Side-chain changes in a minibinder against a Caldisphaera DUF371 protein

The target is a DUF371 domain-containing protein from Caldisphaera: MQEKEFISRWFTFKAYGHKNVRATHKTTIEITKDDYLTTRGDCIIGIKSEVSLNDFPKWLKEDIKKGNMILVVFCSKKNCDSLIGYGDSNLILNNETKIIFRKSNYIEPATALIKSNKAAADLDRNLIEELKNGGELIVMITTINFKIW

The starting binder has 68 residues: MSEEELKKGIREQLEEFAEKFTEFMKKIMKADADNYEEMEKAIEKFLKKEEKELLEVIKELKKKLKKQ

In silico complex, binder last:
Amino acid sequence: MQEKEFISRWFTFKAYGHKNVRATHKTTIEITKDDYLTTRGDCIIGIKSEVSLNDFPKWLKEDIKKGNMILVVFCSKKNCDSLIGYGDSNLILNNETKIIFRKSNYIEPATALIKSNKAAADLDRNLIEELKNGGELIVMITTINFKIW
Amino acid sequence: MSEEELKKGIREQLEEFAEKFTEFMKKIMKADADNYEEMEKAIEKFLKKEEKELLEVIKELKKKLKKQ
Repeated sequence: MQEKEFISRWFTFKAYGHKNVRATHKTTIEITKDDYLTTRGDCIIGIKSEVSLNDFPKWLKEDIKKGNMILVVFCSKKNCDSLIGYGDSNLILNNETKIIFRKSNYIEPATALIKSNKAAADLDRNLIEELKNGGELIVMITTINFKIW
Repeated sequence: MSEEELKKGIREQLEEFAEKFTEFMKKIMKADADNYEEMEKAIEKFLKKEEKELLEVIKELKKKLKKQ
């Protein structure tokens, strides 16, 4: 048996940028199935997402509810960035449209993780520029499969 | 080291791992892609090596907690 059930599974999906991507929000990142984005949506980095939070596989939802550390990687054609956050047993994980990553401890149905080290404003600006040009966004999510304890 | 210091240390190591992986992915995405097979192999090799190193560091941090 390998000591490394550390990272064993990835959930990967696509979304798309939009000319109105700003990524200036200081506390959240959002990816949405909606096919529109106005300049007021300054946390949204991807639209027309293939998935919402409801589409997360059972294994991922279970790991999130255990309070595992979560790694999320964002890639466009030439640029990538990533964040680390936490699951929590109080997360609802139930939304038909959105996926939200939060720096705070605030929980609502669309919240996928809390205590993130990055929000939209913290993401690499070269990645954001590609998304402002309508580039494809690949999102990869995994959980850290070990106990701190 | 306290339990809180251990949690902080582990988070810092995970953030460093995420940064290394991000830099690796940037290099792969910017390079003229070889075929997809070579790219996939490079990703698997990188992850296997870096995860092993990270697990070793976490084990050492846990040992220090038990000694204190």

Binder helix 1 lies across target strands bearing nonpolar Met69, Leu71, Val73 and Ile84, with Cys80, Asp81 and Ser82 alongside. Helix 2 meets target loops carrying Phe6, Ile7, Trp10 and Phe146.

All structures and outcomes here are computed predictions, not measurements. Each variant is compared with the parent sequence, the best design so far.

Problem: What comes of E15A and E19D, which shorten two acidic side chains in helix 1?

Solution: The variant ranks about the same, and the parent sequence stays. Binder Glu15 rests against target Ile84, but the variant cannot be placed reliably, so its contacts are unknown.

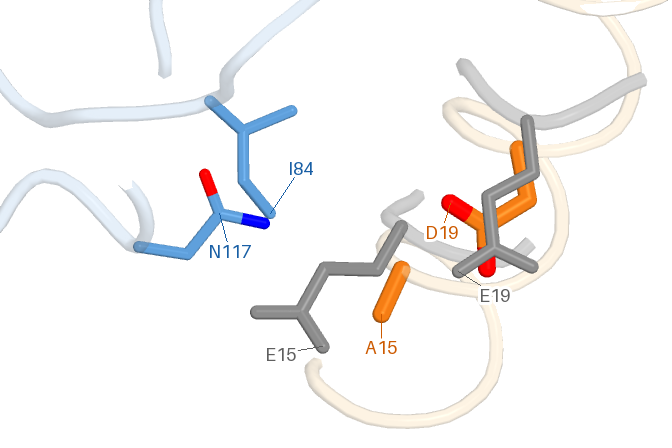
E15A and E19D near target Ile84 and Asn117, with old side chains gray, new ones orange and target residues blue. Only one of the repeated predictions is pictured each time, with dashes for its possible hydrogen bonds; only those that persist from model to model count as bonds in the text.

Problem: How does L6P in helix 1 fare with K48H in helix 2?

Solution: The pair ranks worse. Neither original residue touches the target consistently, and the variant's placement is uncertain. Proline may disturb the helix, though its effect cannot be separated from histidine's.

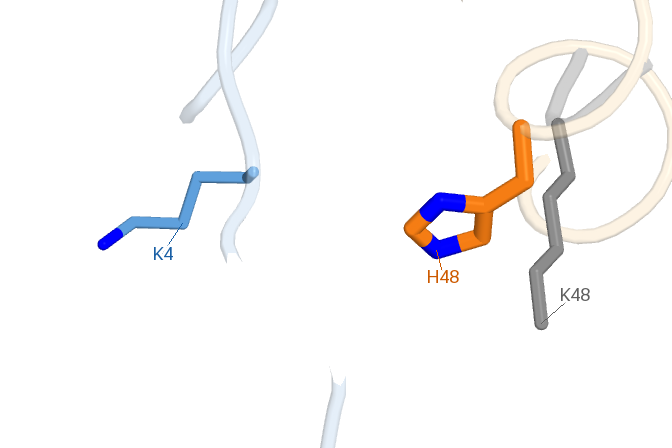
K48H beside target Lys4.

Problem: What about T22A in helix 1 with L55E in helix 2?

Solution: This is a large predicted gain, and the variant becomes the parent sequence. Binder Ala22 still lies against target Cys80 and Asp81, without threonine's hydrogen bond to Ser82. Position 55 trades contact with target Phe6 for a glancing approach to Lys4, and binder Glu51 leaves target Ile7. Binder Glu19 gains a salt bridge to target Lys118, while nearing the like-charged Asp81. Alanine may let the helix settle better, but neither change can be credited alone.

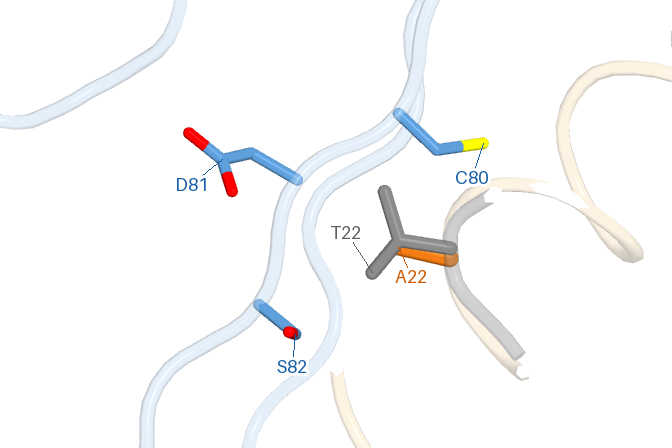
T22A with target Cys80, Asp81 and Ser82.

Problem: What does R11F, a ring in place of a charge, do in helix 1?

Solution: Predicted affinity falls. Binder Arg11 lies against target Met69 and Tyr86 and hydrogen-bonds to the backbone of Ile84 and Lys115. Phenylalanine keeps that packing and extends it to target Ile84 and Asn117, but this apparently does not repay the lost hydrogen bonds.

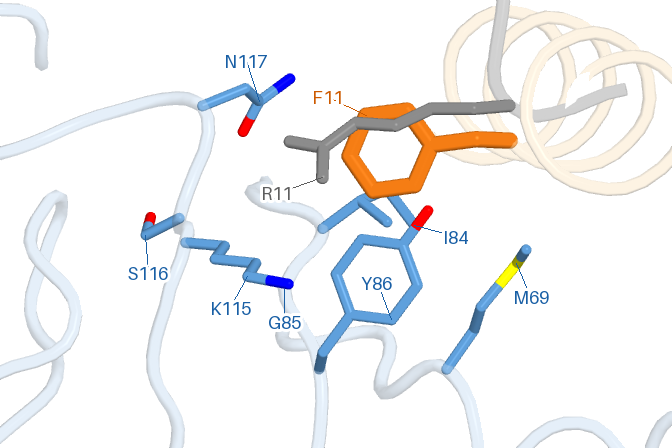
R11F among target Met69, Ile84, Tyr86, Lys115 and Asn117.

Problem: Suppose E19D now comes with K62M in helix 2. Which way does it go?

Solution: It ranks far worse. The shorter Asp19 loses the salt bridge, only grazing target Lys118 and Ser82. Binder Met62 touches target Ile148 but lacks lysine's hydrogen bond to its backbone. Either loss could matter, and new contacts from binder Ile10, Leu14 and Glu15 do not compensate. The earlier E19D variant had no such bridge to lose, which may explain its unchanged rank.

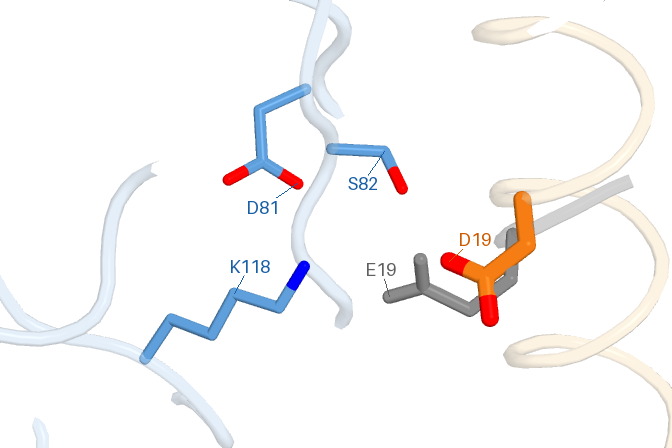
E19D with target Asp81, Ser82 and Lys118.

Problem: What follows from K26D, a charge reversal in helix 1?

Solution: A large predicted loss follows. Binder Lys26 runs along target Asn79 and Cys80, whereas aspartate makes a hydrogen bond to the Cys80 backbone instead. Lysine's long chain, and perhaps its charge, seems to suit this spot better.

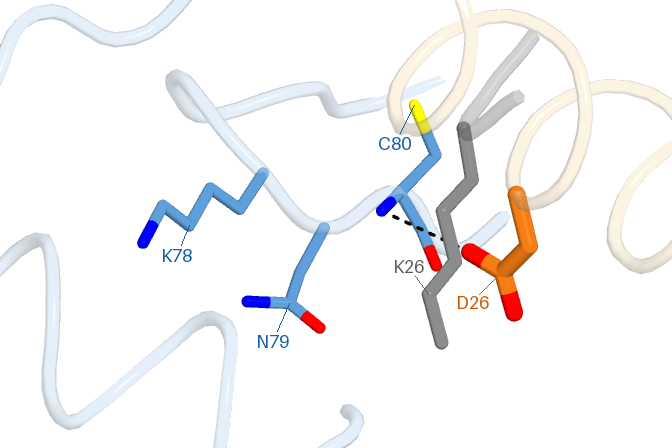
K26D beside target Lys78, Asn79 and Cys80.

Problem: How do L6F and A22N, both enlargements in helix 1, compare?

Solution: They rank far worse, with no dependable placement on the target. Binder Leu6 has no stable contact, while Ala22 sits against target Cys80 and Asp81. Asparagine might crowd that fit, but Phe6 in the binder could also be responsible.

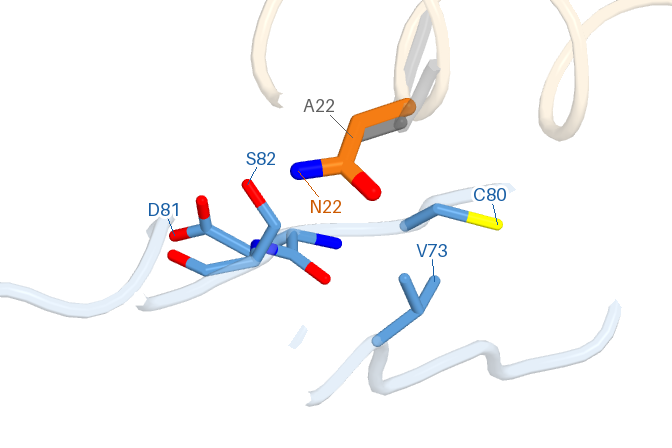
A22N laid onto the earlier design's pose, with target Val73, Cys80, Asp81 and Ser82.

Problem: Does K30M, removing a charge late in helix 1, matter?

Solution: The prediction hardly moves, and the change is not kept. Both side chains lean on target Lys78, so a long flexible chain appears sufficient, charged or not.

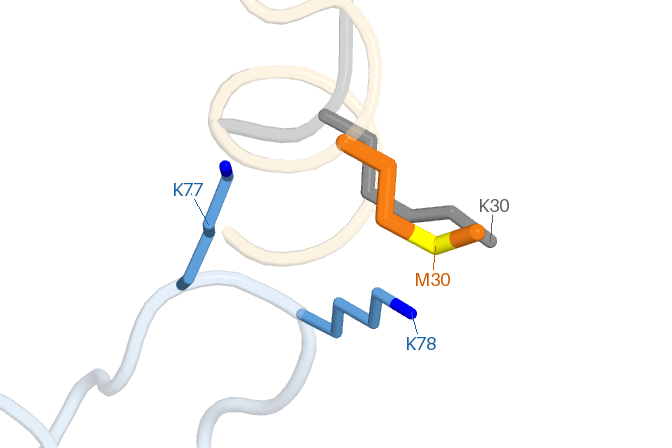
K30M near target Lys77 and Lys78.

Problem: What happens with L14F in the middle of helix 1?

Solution: Predicted affinity rises sharply, and L14F joins the parent sequence. Binder Phe14 keeps leucine's contacts with target Met69 and Ile144 and also reaches target Phe6 and Phe146. The larger ring probably fills this hydrophobic space more completely, with aromatic neighbours to pack against.

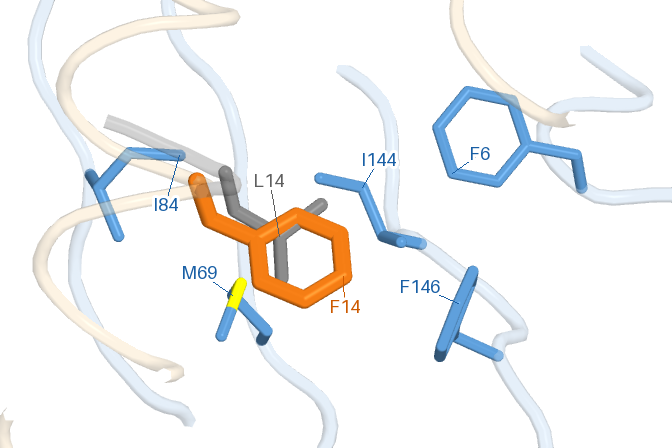
L14F among target Phe6, Met69, Ile84, Ile144 and Phe146.

Problem: And M25A, further along the same helix?

Solution: It is expected to hurt badly. Binder Met25 nestles against target Cys80 and Met140, while alanine only skims these and nearby Val73 and Cys75. It likely leaves a nonpolar hollow unfilled.

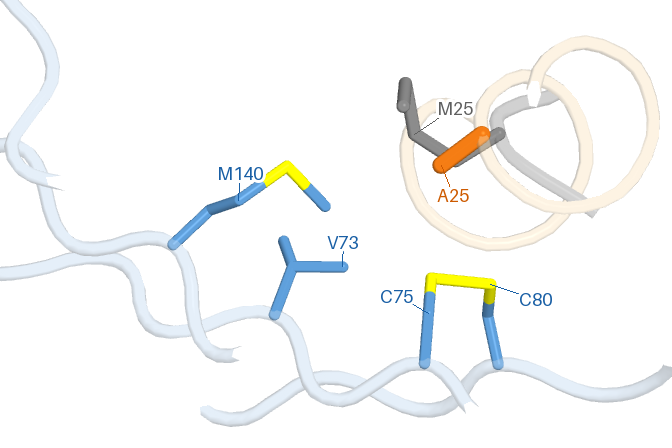
M25A with target Val73, Cys75, Cys80 and Met140.

Problem: Where does Q13E in helix 1 rank when paired with F46H in helix 2?

Solution: The variant ranks worse. Neither position holds a target contact before or after, so direct contacts offer no explanation. Elsewhere, binder Phe17 leaves target Leu71 and binder Phe21 gains target Met140, suggesting an indirect effect.

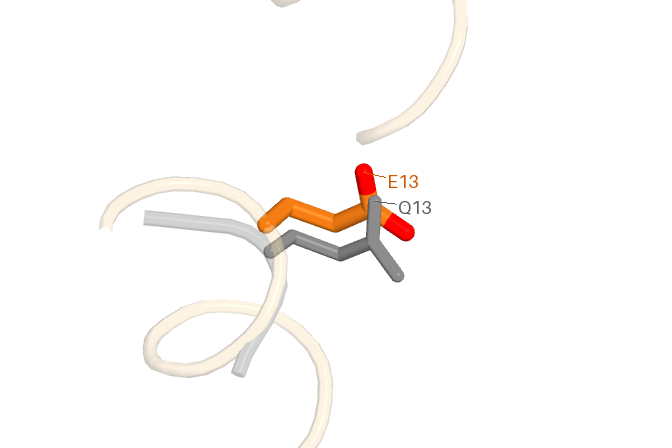
Q13E, with no target residue near enough to draw.

Problem: What does reversing a helix 2 charge with E51K do?

Solution: The ranking is essentially level, so Glu51 stays. Either side chain rests on target Phe6, presumably through its carbon stem, which would make the sign of the charge unimportant.

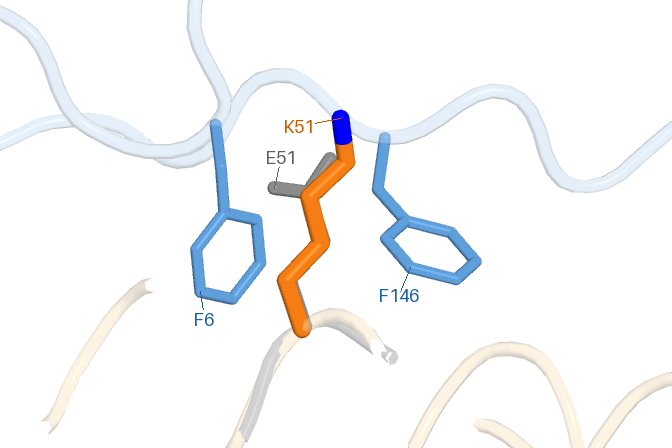
E51K near target Phe6 and Phe146.

Problem: How does K30R, one base for another in helix 1, fare?

Solution: It is predicted to be neutral, and Lys30 remains. Arginine keeps the contact with target Lys78 and adds a hydrogen bond to its backbone, while binder Ile10 loses target Ile148. An extra hydrogen bond need not improve a design.

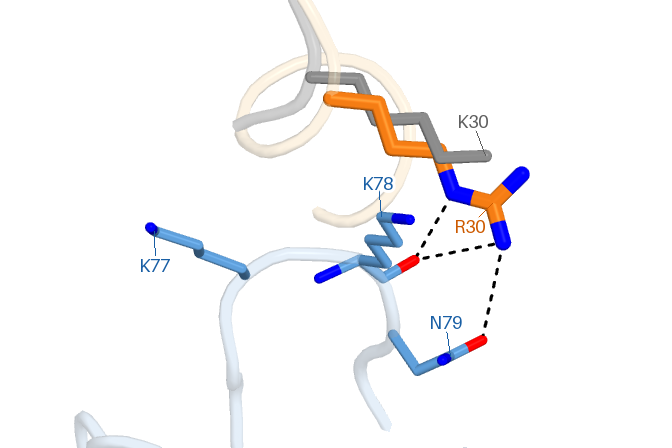
K30R with target Lys77, Lys78 and Asn79.

Problem: What is the effect of L54E in helix 2?

Solution: The result is a predicted loss. Binder Leu54 touches target Phe6 and Phe146, but glutamate retains only Phe6. Binder Phe17 and Lys30 also lose target Leu71 and Lys78, respectively. A carboxylate probably suits this aromatic patch less well than leucine does.

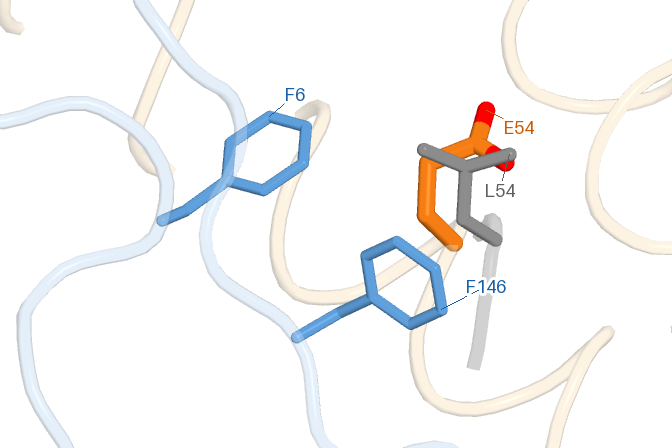
L54E beside target Phe6 and Phe146.

Problem: What if helix 1 takes F21P and K26A together?

Solution: Predicted affinity falls steeply. Binder position 21 gives up target Trp10 and Val73, and position 26 gives up Asn79 and Cys80. The binder shifts, and its Phe17 and Met29 part from target Leu71 and Cys75. Lost packing and a helix distorted by proline could both contribute.

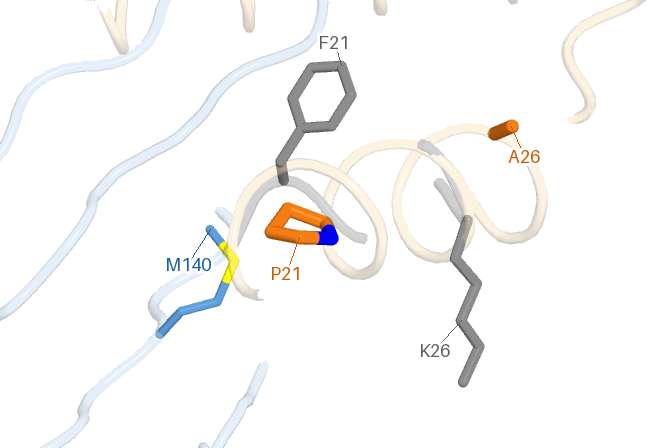
K26A and F21P with target Met140, the old binder laid onto the new pose.

Problem: How does E51W in helix 2 rank?

Solution: It ranks far worse. Tryptophan keeps target Phe6 and adds Glu3, while binder Phe17 loses target Leu71. Since glutamate and lysine perform alike here, rigid bulk is a plausible cause, though the contacts do not clearly explain so large a drop.

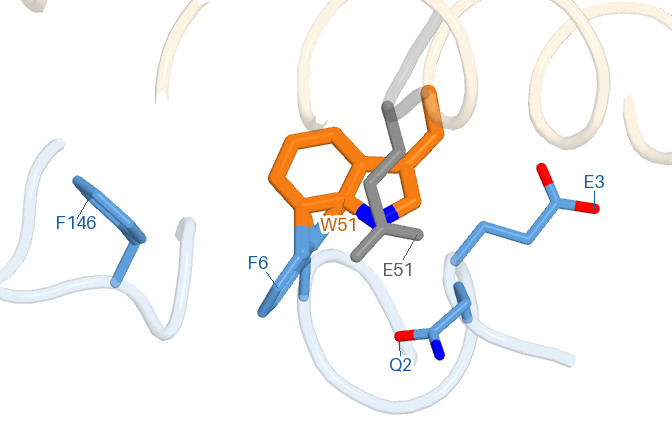
E51W with target Gln2, Glu3, Phe6 and Phe146.

The best design carries L14F, T22A and L55E, and ranks far better than the start, with a confidently predicted interface: MSEEELKKGIREQFEEFAEKFAEFMKKIMKADADNYEEMEKAIEKFLKKEEKELEEVIKELKKKLKKQ

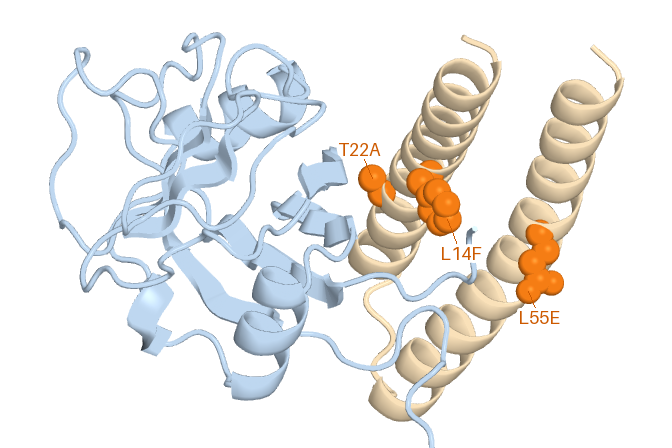
The final complex, target pale blue and binder pale orange, with side chains that differ from the start as orange spheres.

What, then, does this target want? The predictions favor a well-filled hydrophobic face on the binder: an aromatic ring at 14 reaching target Phe6 and Phe146, a long nonpolar chain at 25, and leucine at 54, with Phe17 and Phe21 packing alongside. Around that face they favor Arg11 for hydrogen bonds to the target backbone and Lys26 for its reach. Small Ala22, Glu55, salt-bridging Glu19 and Lys62 are supported only by paired changes.

Binder positions 30 and 51 tolerate the long flexible replacements tried. The predictions argue against trimming 25, placing acids at 26 or 54, and putting bulky rings at 11 or 51, and, less conclusively, against proline in helix 1.